# Recognition of an Xre/MbcA/ParS-like antitoxin by an antibody Fv

The target is the antitoxin Xre/MbcA/ParS-like toxin-binding domain-containing protein from Pseudomonadaceae.

Target sequence: MVRSASEIELIKAATDLFVGDEQRTAEWLNMPAKALNGRRPINMTNSDAELRLALDLIGRLQHGIFT

Starting Fv, numbered sequentially along each chain: VH: EVQLVESGAEVKKPGSSVKVSCKASGDTSGIYFLSWVRQAPGQGLEWMGGIIAIANIVNYAQKFQGRVTITADESTSTAYMELSSLRSEDTAVYYCARLELRSSPTTPRSDVKEVWGQGTTVTVSS VL: QSALTQPASVSGSLGQSVTISCTGSSSYDIGSSVVSWYQQHPGKAPNLMIYDTNRPSGVSNRFSGSKSGNTASLTISGLQAEDEADYYCSSLTRDFTVVFGGGTKLTVL

Computed backbone of the complex, before any changes:
């Protein structure tokens, strides 16, 4: 399967969030989240604005406990 | 300030399930990590799992994987923990604990906000 | 709880200092986790005393936390009778997994 650059960036960020756990990362990417207006994270690649929203969520989760 | 109120005490038979609720009141607008922690009589604290509901992230302690389900209803600010296939060793006080995630890397760690529910006693006996 | 080891008990005299240790096992690194300390009086919910070596607002400055290598420490200075309680460390890892130490009973002499 060929991934777009936006999908690759999102998958990399999510993988870092789960400390390399590929199964948890894939599961999370495919589950709707209220923080993303009910969208699945993997589907947040249709515009720069959507990608930014998903990446911002990941960043906030990472910084919420660690600096 | 946020307060957590848990559901009332439960008496259960072996093999059944229990579902404990944890309702948050006050300023619940932040992103938070909500944990379920239990304590058997005379024993230490034991983490069962946790949820970041708005991000749909759920994690379980390996010991409880397969028996515990943690969910949340954002519209009522209520989290739930369901433990199935109960046995006498599951007799414990069950706490919910809410850690508010920092909104910015510059927020001082001394501003940490963590609150605990009052605990729910679950007794499993025949 | 084999992942985090605490002494089962410690004691100290009024006005003195005590230190309670929390050590990760050889297979459990706490260097990259957030270590917290909790105080629990009988019949009560635990109370957060230290969050990643920082003291939350409202906690007495007699409580301090540190972490070096694979060991975290809670130090209580100026011991008072009300400090007699159970103390737990916890480790929160980057993937949102938590482990508690076995607990330490502090007796104030």
């Amino acid at each position: 399967m060929v991934r777009s650059a936006s999908e690759i960036e999102l998958i990399k960020a999510a993988t870092d969030l789960f400390v390399g756990d590929e199964q948890r990362t894939a599961e999370w990417l495919n589950m709707p989240a209220k923080a993303l207006n009910g969208r699945r994270p993997i589907n947040m690649t249709n515009s720069d604005a959507e990608l930014r929203l998903a990446l911002d969520l990941i960043g906030r989760l990472q910084h919420g406990i660690f600096t | 300030e946020v307060q957590l109120v848990e559901s009332g005490a439960e008496v259960k038979k072996p093999g059944s399930s229990v579902k404990v609720s944890c309702k948050a009141s006050g300023d619940t607008s932040g992103i938070y990590f909500l944990s379920w922690v239990r304590q058997a009589p005379g024993q230490g604290l034991e983490w069962m799992g946790g949820i970041i509901a708005i991000a749909n992230i759920v994690n379980y302690a390996q010991k409880f994987q397969g028996r515990v389900t943690i969910t949340a209803d954002e519209s009522t600010s209520t989290a739930y923990m369901e433990l199935s296939s109960l046995r006498s060793e599951d007799t414990a006080v069950y706490y919910c604990a809410r850690l508010e995630l920092r909104s910015s890397p510059t927020t001082p760690r001394s501003d940490v906000k963590e609150v605990w529910g009052q605990g729910t006693t679950v007794t499993v006996s025949s | 709880q084999s992942a985090l080891t605490q002494p089962a008990s410690v004691s100290g005299s009024l006005g003195q200092s005590v230190t309670i240790s929390c050590t990760g096992s050889s297979s459990y690194d706490i260097g990259s986790s957030v270590v917290s300390w909790y105080q629990q009086h009988p019949g009560k919910a635990p109370n957060l005393m230290i969050y990643d070596t920082n003291r939350p607002s409202g906690v007495s400055n007699r409580f301090s936390g540190s972490k070096s290598g694979n060991t975290a420490s809670l130090t209580i200075s100026g011991l008072q009778a009300e400090d007699e309680a159970d103390y737990y460390c916890s480790s929160l890892t980057r993937d949102f997994t938590v482990v508690f130490g076995g607990g330490t009973k502090l007796t104030v002499l």

Every structure and binding outcome here is a computed prediction, not a measurement.

## Heavy CDR-H2 and the target helices

Step 1 makes heavy I57F in the starting design, which is the template until a variant outranks it. The isoleucine rests against target F18 and W28. The result is a large predicted loss, and the Fv can no longer be placed reliably on the target. A rigid ring may be too bulky beside these aromatic residues.

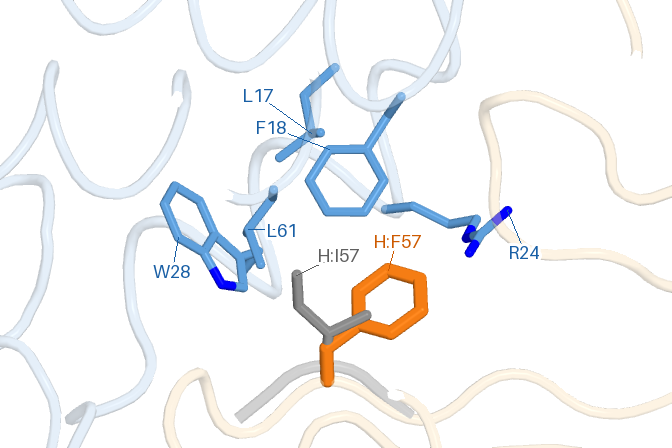
Heavy I57F near target F18, W28 and L61, with the old side chain in gray, the new one in orange and target residues in blue. Only one of the repeated predictions is pictured each time, with dashes for its possible hydrogen bonds; the description keeps to bonds found in a majority of the models.

Step 2 pairs heavy I57R, at the same aromatic site, with light D95E, where the aspartate's backbone hydrogen-bonds to target R24. The variant ranks far lower and has no dependable binding geometry. Burying a charge among hydrophobic residues is a plausible cause, although the effects of the two mutations cannot be separated.

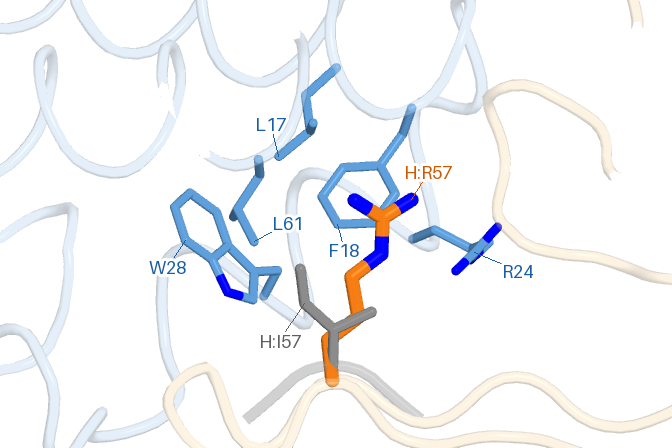
Heavy I57R, overlaid on the template's pose, near target F18, R24 and W28.

Step 3 introduces heavy I54W. The isoleucine lies against target K34 and A35 and pairs with both through backbone hydrogen bonds. The mutation is predicted to weaken binding. Tryptophan keeps the backbone bonds and reaches target L57 and R60, while heavy I57 gains contact with target L61. However, the packing against target K34 disappears, and heavy I31 loses target R60. The larger ring seems to win its contacts at the expense of existing ones.

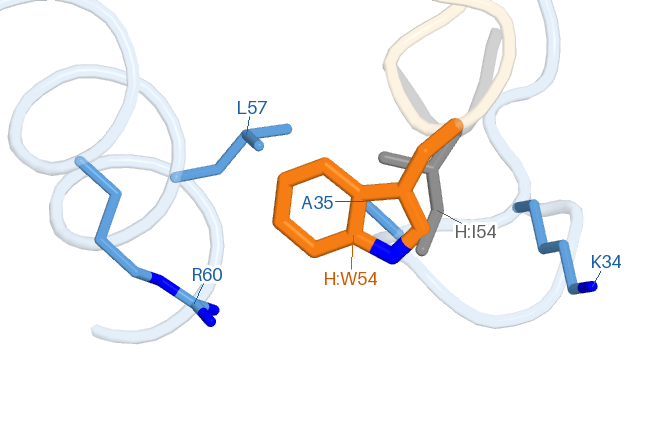
Heavy I54W among target K34, A35, L57 and R60.

## Around target R60, I65 and F66

Step 4 combines heavy I31K with light R94M, replacing residues that lean on target R60 and F66, respectively. The predicted loss is large, and no trustworthy model of the complex emerges. Lysine may be repelled by target R60, but the light mutation could also contribute.

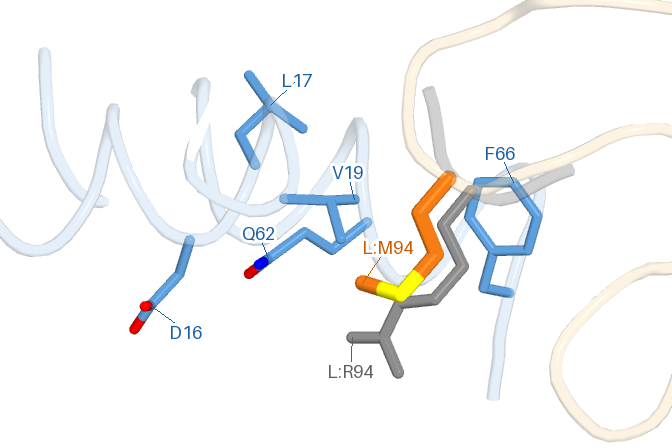
Light R94M beside target D16, V19 and F66.

Step 5 makes light Y51W and light L92V. The framework tyrosine only grazes target G64 and I65, whereas the leucine sits against I65. Together they are predicted to weaken binding greatly, leaving the Fv's position uncertain. Valine may fall short of target I65, or tryptophan may crowd it.

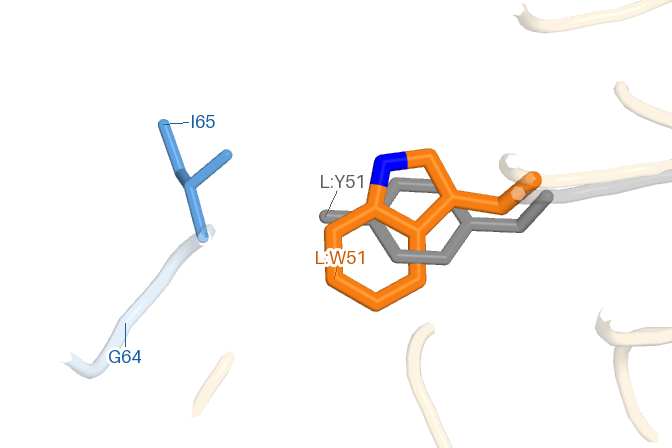
Light Y51W, superimposed on the template's pose, near target G64 and I65.

## The target's M31 loop and the patch facing CDR-L3

Step 6 tests heavy N56M. The asparagine touches target M31 and hydrogen-bonds to the backbone of target P32. This variant ranks lower. Methionine stays against M31 but cannot donate the hydrogen bond, which probably accounts for the loss. Elsewhere, light R94 gains a bond to the backbone of target D16.

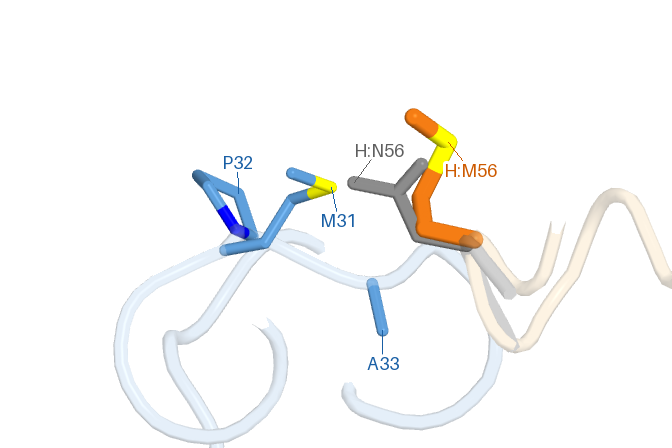
Heavy N56M beside target M31, P32 and A33.

Step 7 joins heavy T107V, at a position with no consistent target contact, to light R94K, where arginine meets target F66. Predicted binding is essentially unchanged, and the template stays. Lysine retains F66, adds target V19 and forms a salt bridge with target D16. The valine remains unengaged, and heavy I57 picks up target L61. The contacts do not explain why these additions bring no gain.

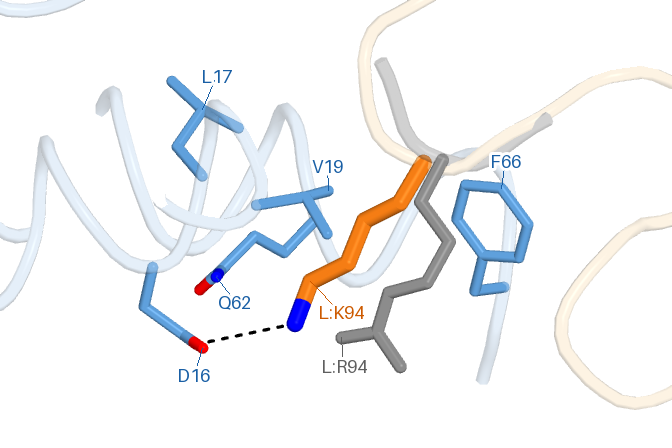
Light R94K near target D16, V19 and F66.

Step 8 changes two neighbours through light D95W and light F96V. The aspartate's backbone bonds to target R24, and the phenylalanine lies against target L17 and I65. The outcome is a predicted loss. Tryptophan merely brushes target F18 and F66, and valine holds no lasting contact. Heavy R102 also loses its hydrogen bonds to the backbone of target H63 and G64, although heavy N59 gains one to target R24 and light R94 reaches target V19. Removing the phenylalanine's packing is a likely cost, but it is not tested alone.

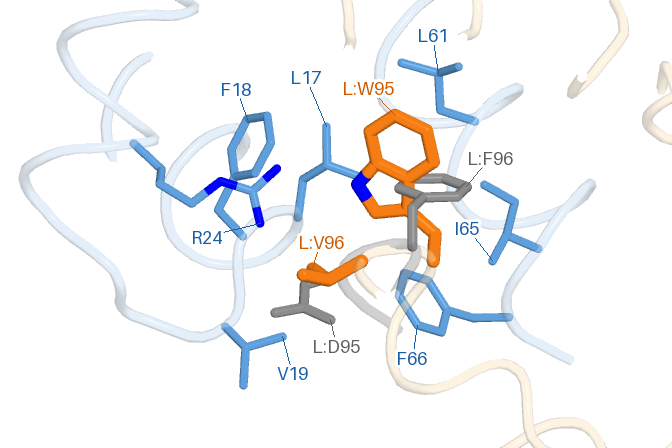
Light D95W and F96V near target L17, F18, R24, I65 and F66.

Step 9 tests heavy N56S, again replacing the asparagine that touches target M31 and bonds to the backbone of P32. The variant ranks higher and becomes the template. Serine preserves both interactions and also contacts target A33. Light R94 bonds to the backbone of target D16, but it does so with methionine too, so that cannot readily explain the gain. The comparison suggests that this target loop suits a small hydrogen-bond donor.

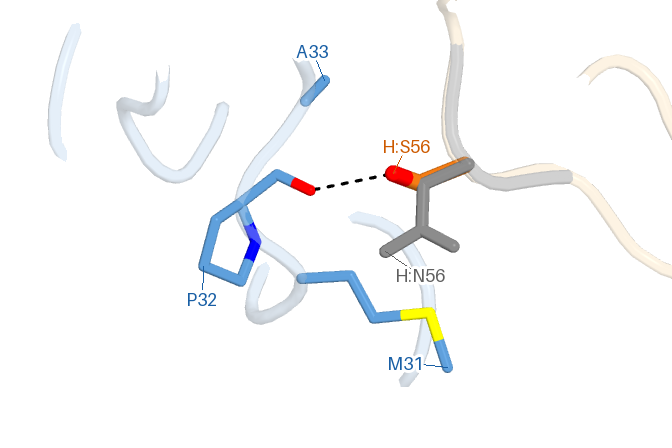
Heavy N56S beside target M31, P32 and A33.

## From the aromatic patch to the target's tail

Step 10 adds heavy A55Y and heavy R102Q to the new template. The alanine nestles against target L57 and L61, with its backbone bonded to target W28. The arginine lies on target G64, pairs with its backbone and hydrogen-bonds to target T67. A large predicted loss follows, with no credible docked arrangement. Tyrosine may not fit the alanine's space, and glutamine may lack the arginine's reach.

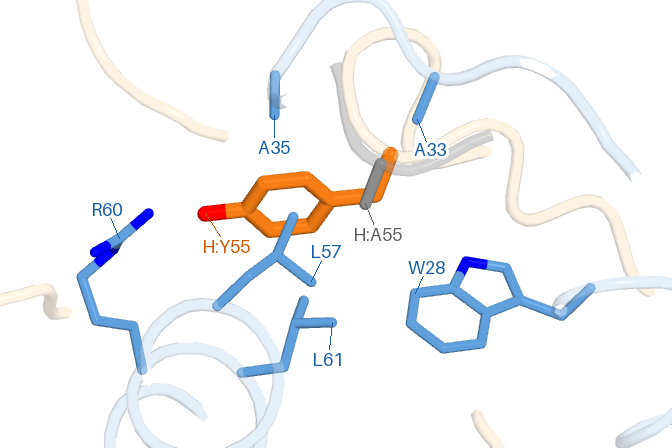
Heavy A55Y among target W28, A35, L57 and L61.

Step 11 brings heavy V58W and light D95I. The valine makes only glancing contact with target R24, to which the aspartate's backbone is bonded. The pair is predicted to strengthen binding, and both mutations enter the template. Tryptophan settles against target M31 and isoleucine against target F18. Light R94 gains target V19, while heavy A55 loses target L57. Covering more nonpolar surface is the likely benefit, though neither mutation can take the credit alone.

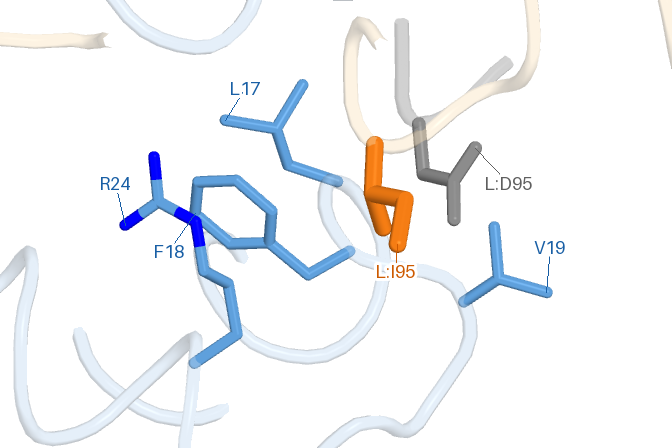
Light D95I near target L17, F18, V19 and R24.

Step 12 makes heavy R109L and light V34L. The arginine hydrogen-bonds to the backbone of target I65, and the valine touches target I65 and F66. This gives a predicted gain, and both mutations are carried forward. Heavy L109 trades the hydrogen bond for packing against target T67, while light L34 keeps the valine's partners. The two leucines may fit the largely hydrophobic tail more snugly, but their separate shares are unknown.

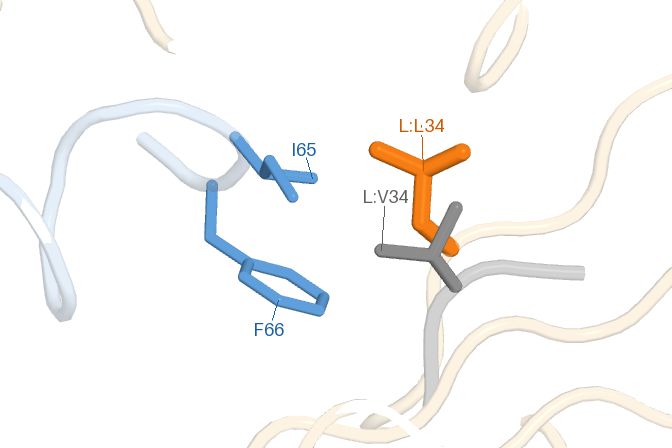
Light V34L beside target I65 and F66.

Step 13 tries heavy I57M with heavy N59Q. In this template the isoleucine rests on target L61, and the asparagine hydrogen-bonds to target R24. The variant ranks lower. Methionine reaches both target F18 and L61, but glutamine only skims R24, and light F96 loses contact with target L61. The missing hydrogen bond may be responsible, as may the exchange of a branched side chain for a flexible one.

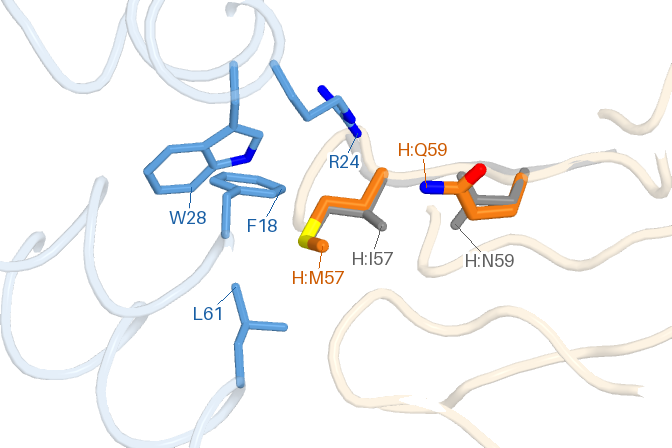
Heavy I57M and N59Q near target F18, R24, W28 and L61.

## Heavy CDR-H3 beside target H63 and R60

Step 14 combines heavy P105G and light R94E. The proline sits against target H63 and the arginine against target F66. Binding is predicted to weaken sharply, and the model settles on no reliable orientation. Glycine could loosen the loop, while glutamate could be repelled by nearby target D16.

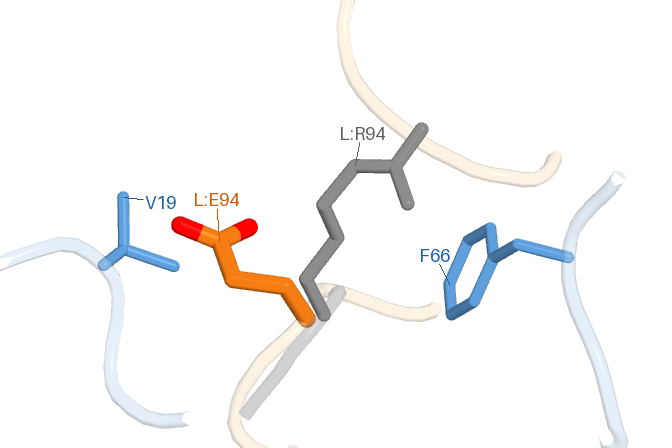
Light R94E, overlaid on the template's pose, near target V19 and F66.

Step 15 introduces heavy S103D, where serine scarcely reaches target R60. The variant ranks about level with the template and is not adopted. Aspartate forms a salt bridge with R60, but the cost of stripping water from both charges may cancel the attraction.

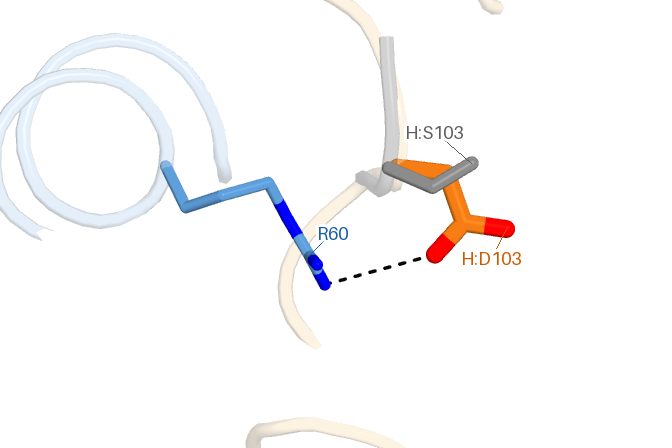
Heavy S103D beside target R60.

## The interface as a whole

The best design is the template from step 12, carrying heavy N56S, V58W and R109L with light V34L and D95I. It ranks far higher than the starting design, and its interface is predicted with confidence.

Its sequence: VH: EVQLVESGAEVKKPGSSVKVSCKASGDTSGIYFLSWVRQAPGQGLEWMGGIIAIASIWNYAQKFQGRVTITADESTSTAYMELSSLRSEDTAVYYCARLELRSSPTTPLSDVKEVWGQGTTVTVSS VL: QSALTQPASVSGSLGQSVTISCTGSSSYDIGSSLVSWYQQHPGKAPNLMIYDTNRPSGVSNRFSGSKSGNTASLTISGLQAEDEADYYCSSLTRIFTVVFGGGTKLTVL

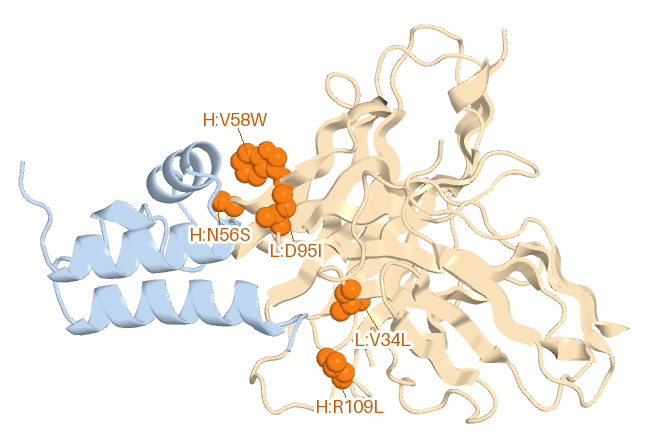
The final complex, with the target in pale blue, the Fv in pale orange and the side chains that differ from the start as orange spheres.

The predictions favor hydrophobic coverage of target L61, I65 and F66. Heavy I52, A55, I57, L99 and L101 supply it together with light L34, L92 and F96. Nonpolar side chains also appear to suit the surrounding sites, with heavy W58 on target M31, light I95 on target F18 and heavy L109 on target T67, although each is tested only in a pair.

The favored polar contacts are largely with the target's backbone. Heavy I54 pairs with target K34 and A35, heavy R102 bonds to target H63, G64 and F66, and a small donor at heavy 56 meets target P32. Heavy N59 adds a hydrogen bond to target R24. Light 94 appears to accept arginine or lysine, but new salt bridges to target D16 or R60 come with no predicted gain.

The predictions argue most directly against tryptophan at heavy 54, methionine at heavy 56 and phenylalanine at heavy 57, where no variant tried matches isoleucine. Paired mutations suggest, less firmly, avoiding bulk at heavy 55, positive charge at heavy 31 or 57, glycine at heavy 105, negative charge at light 94 and smaller side chains at light 92 or 96.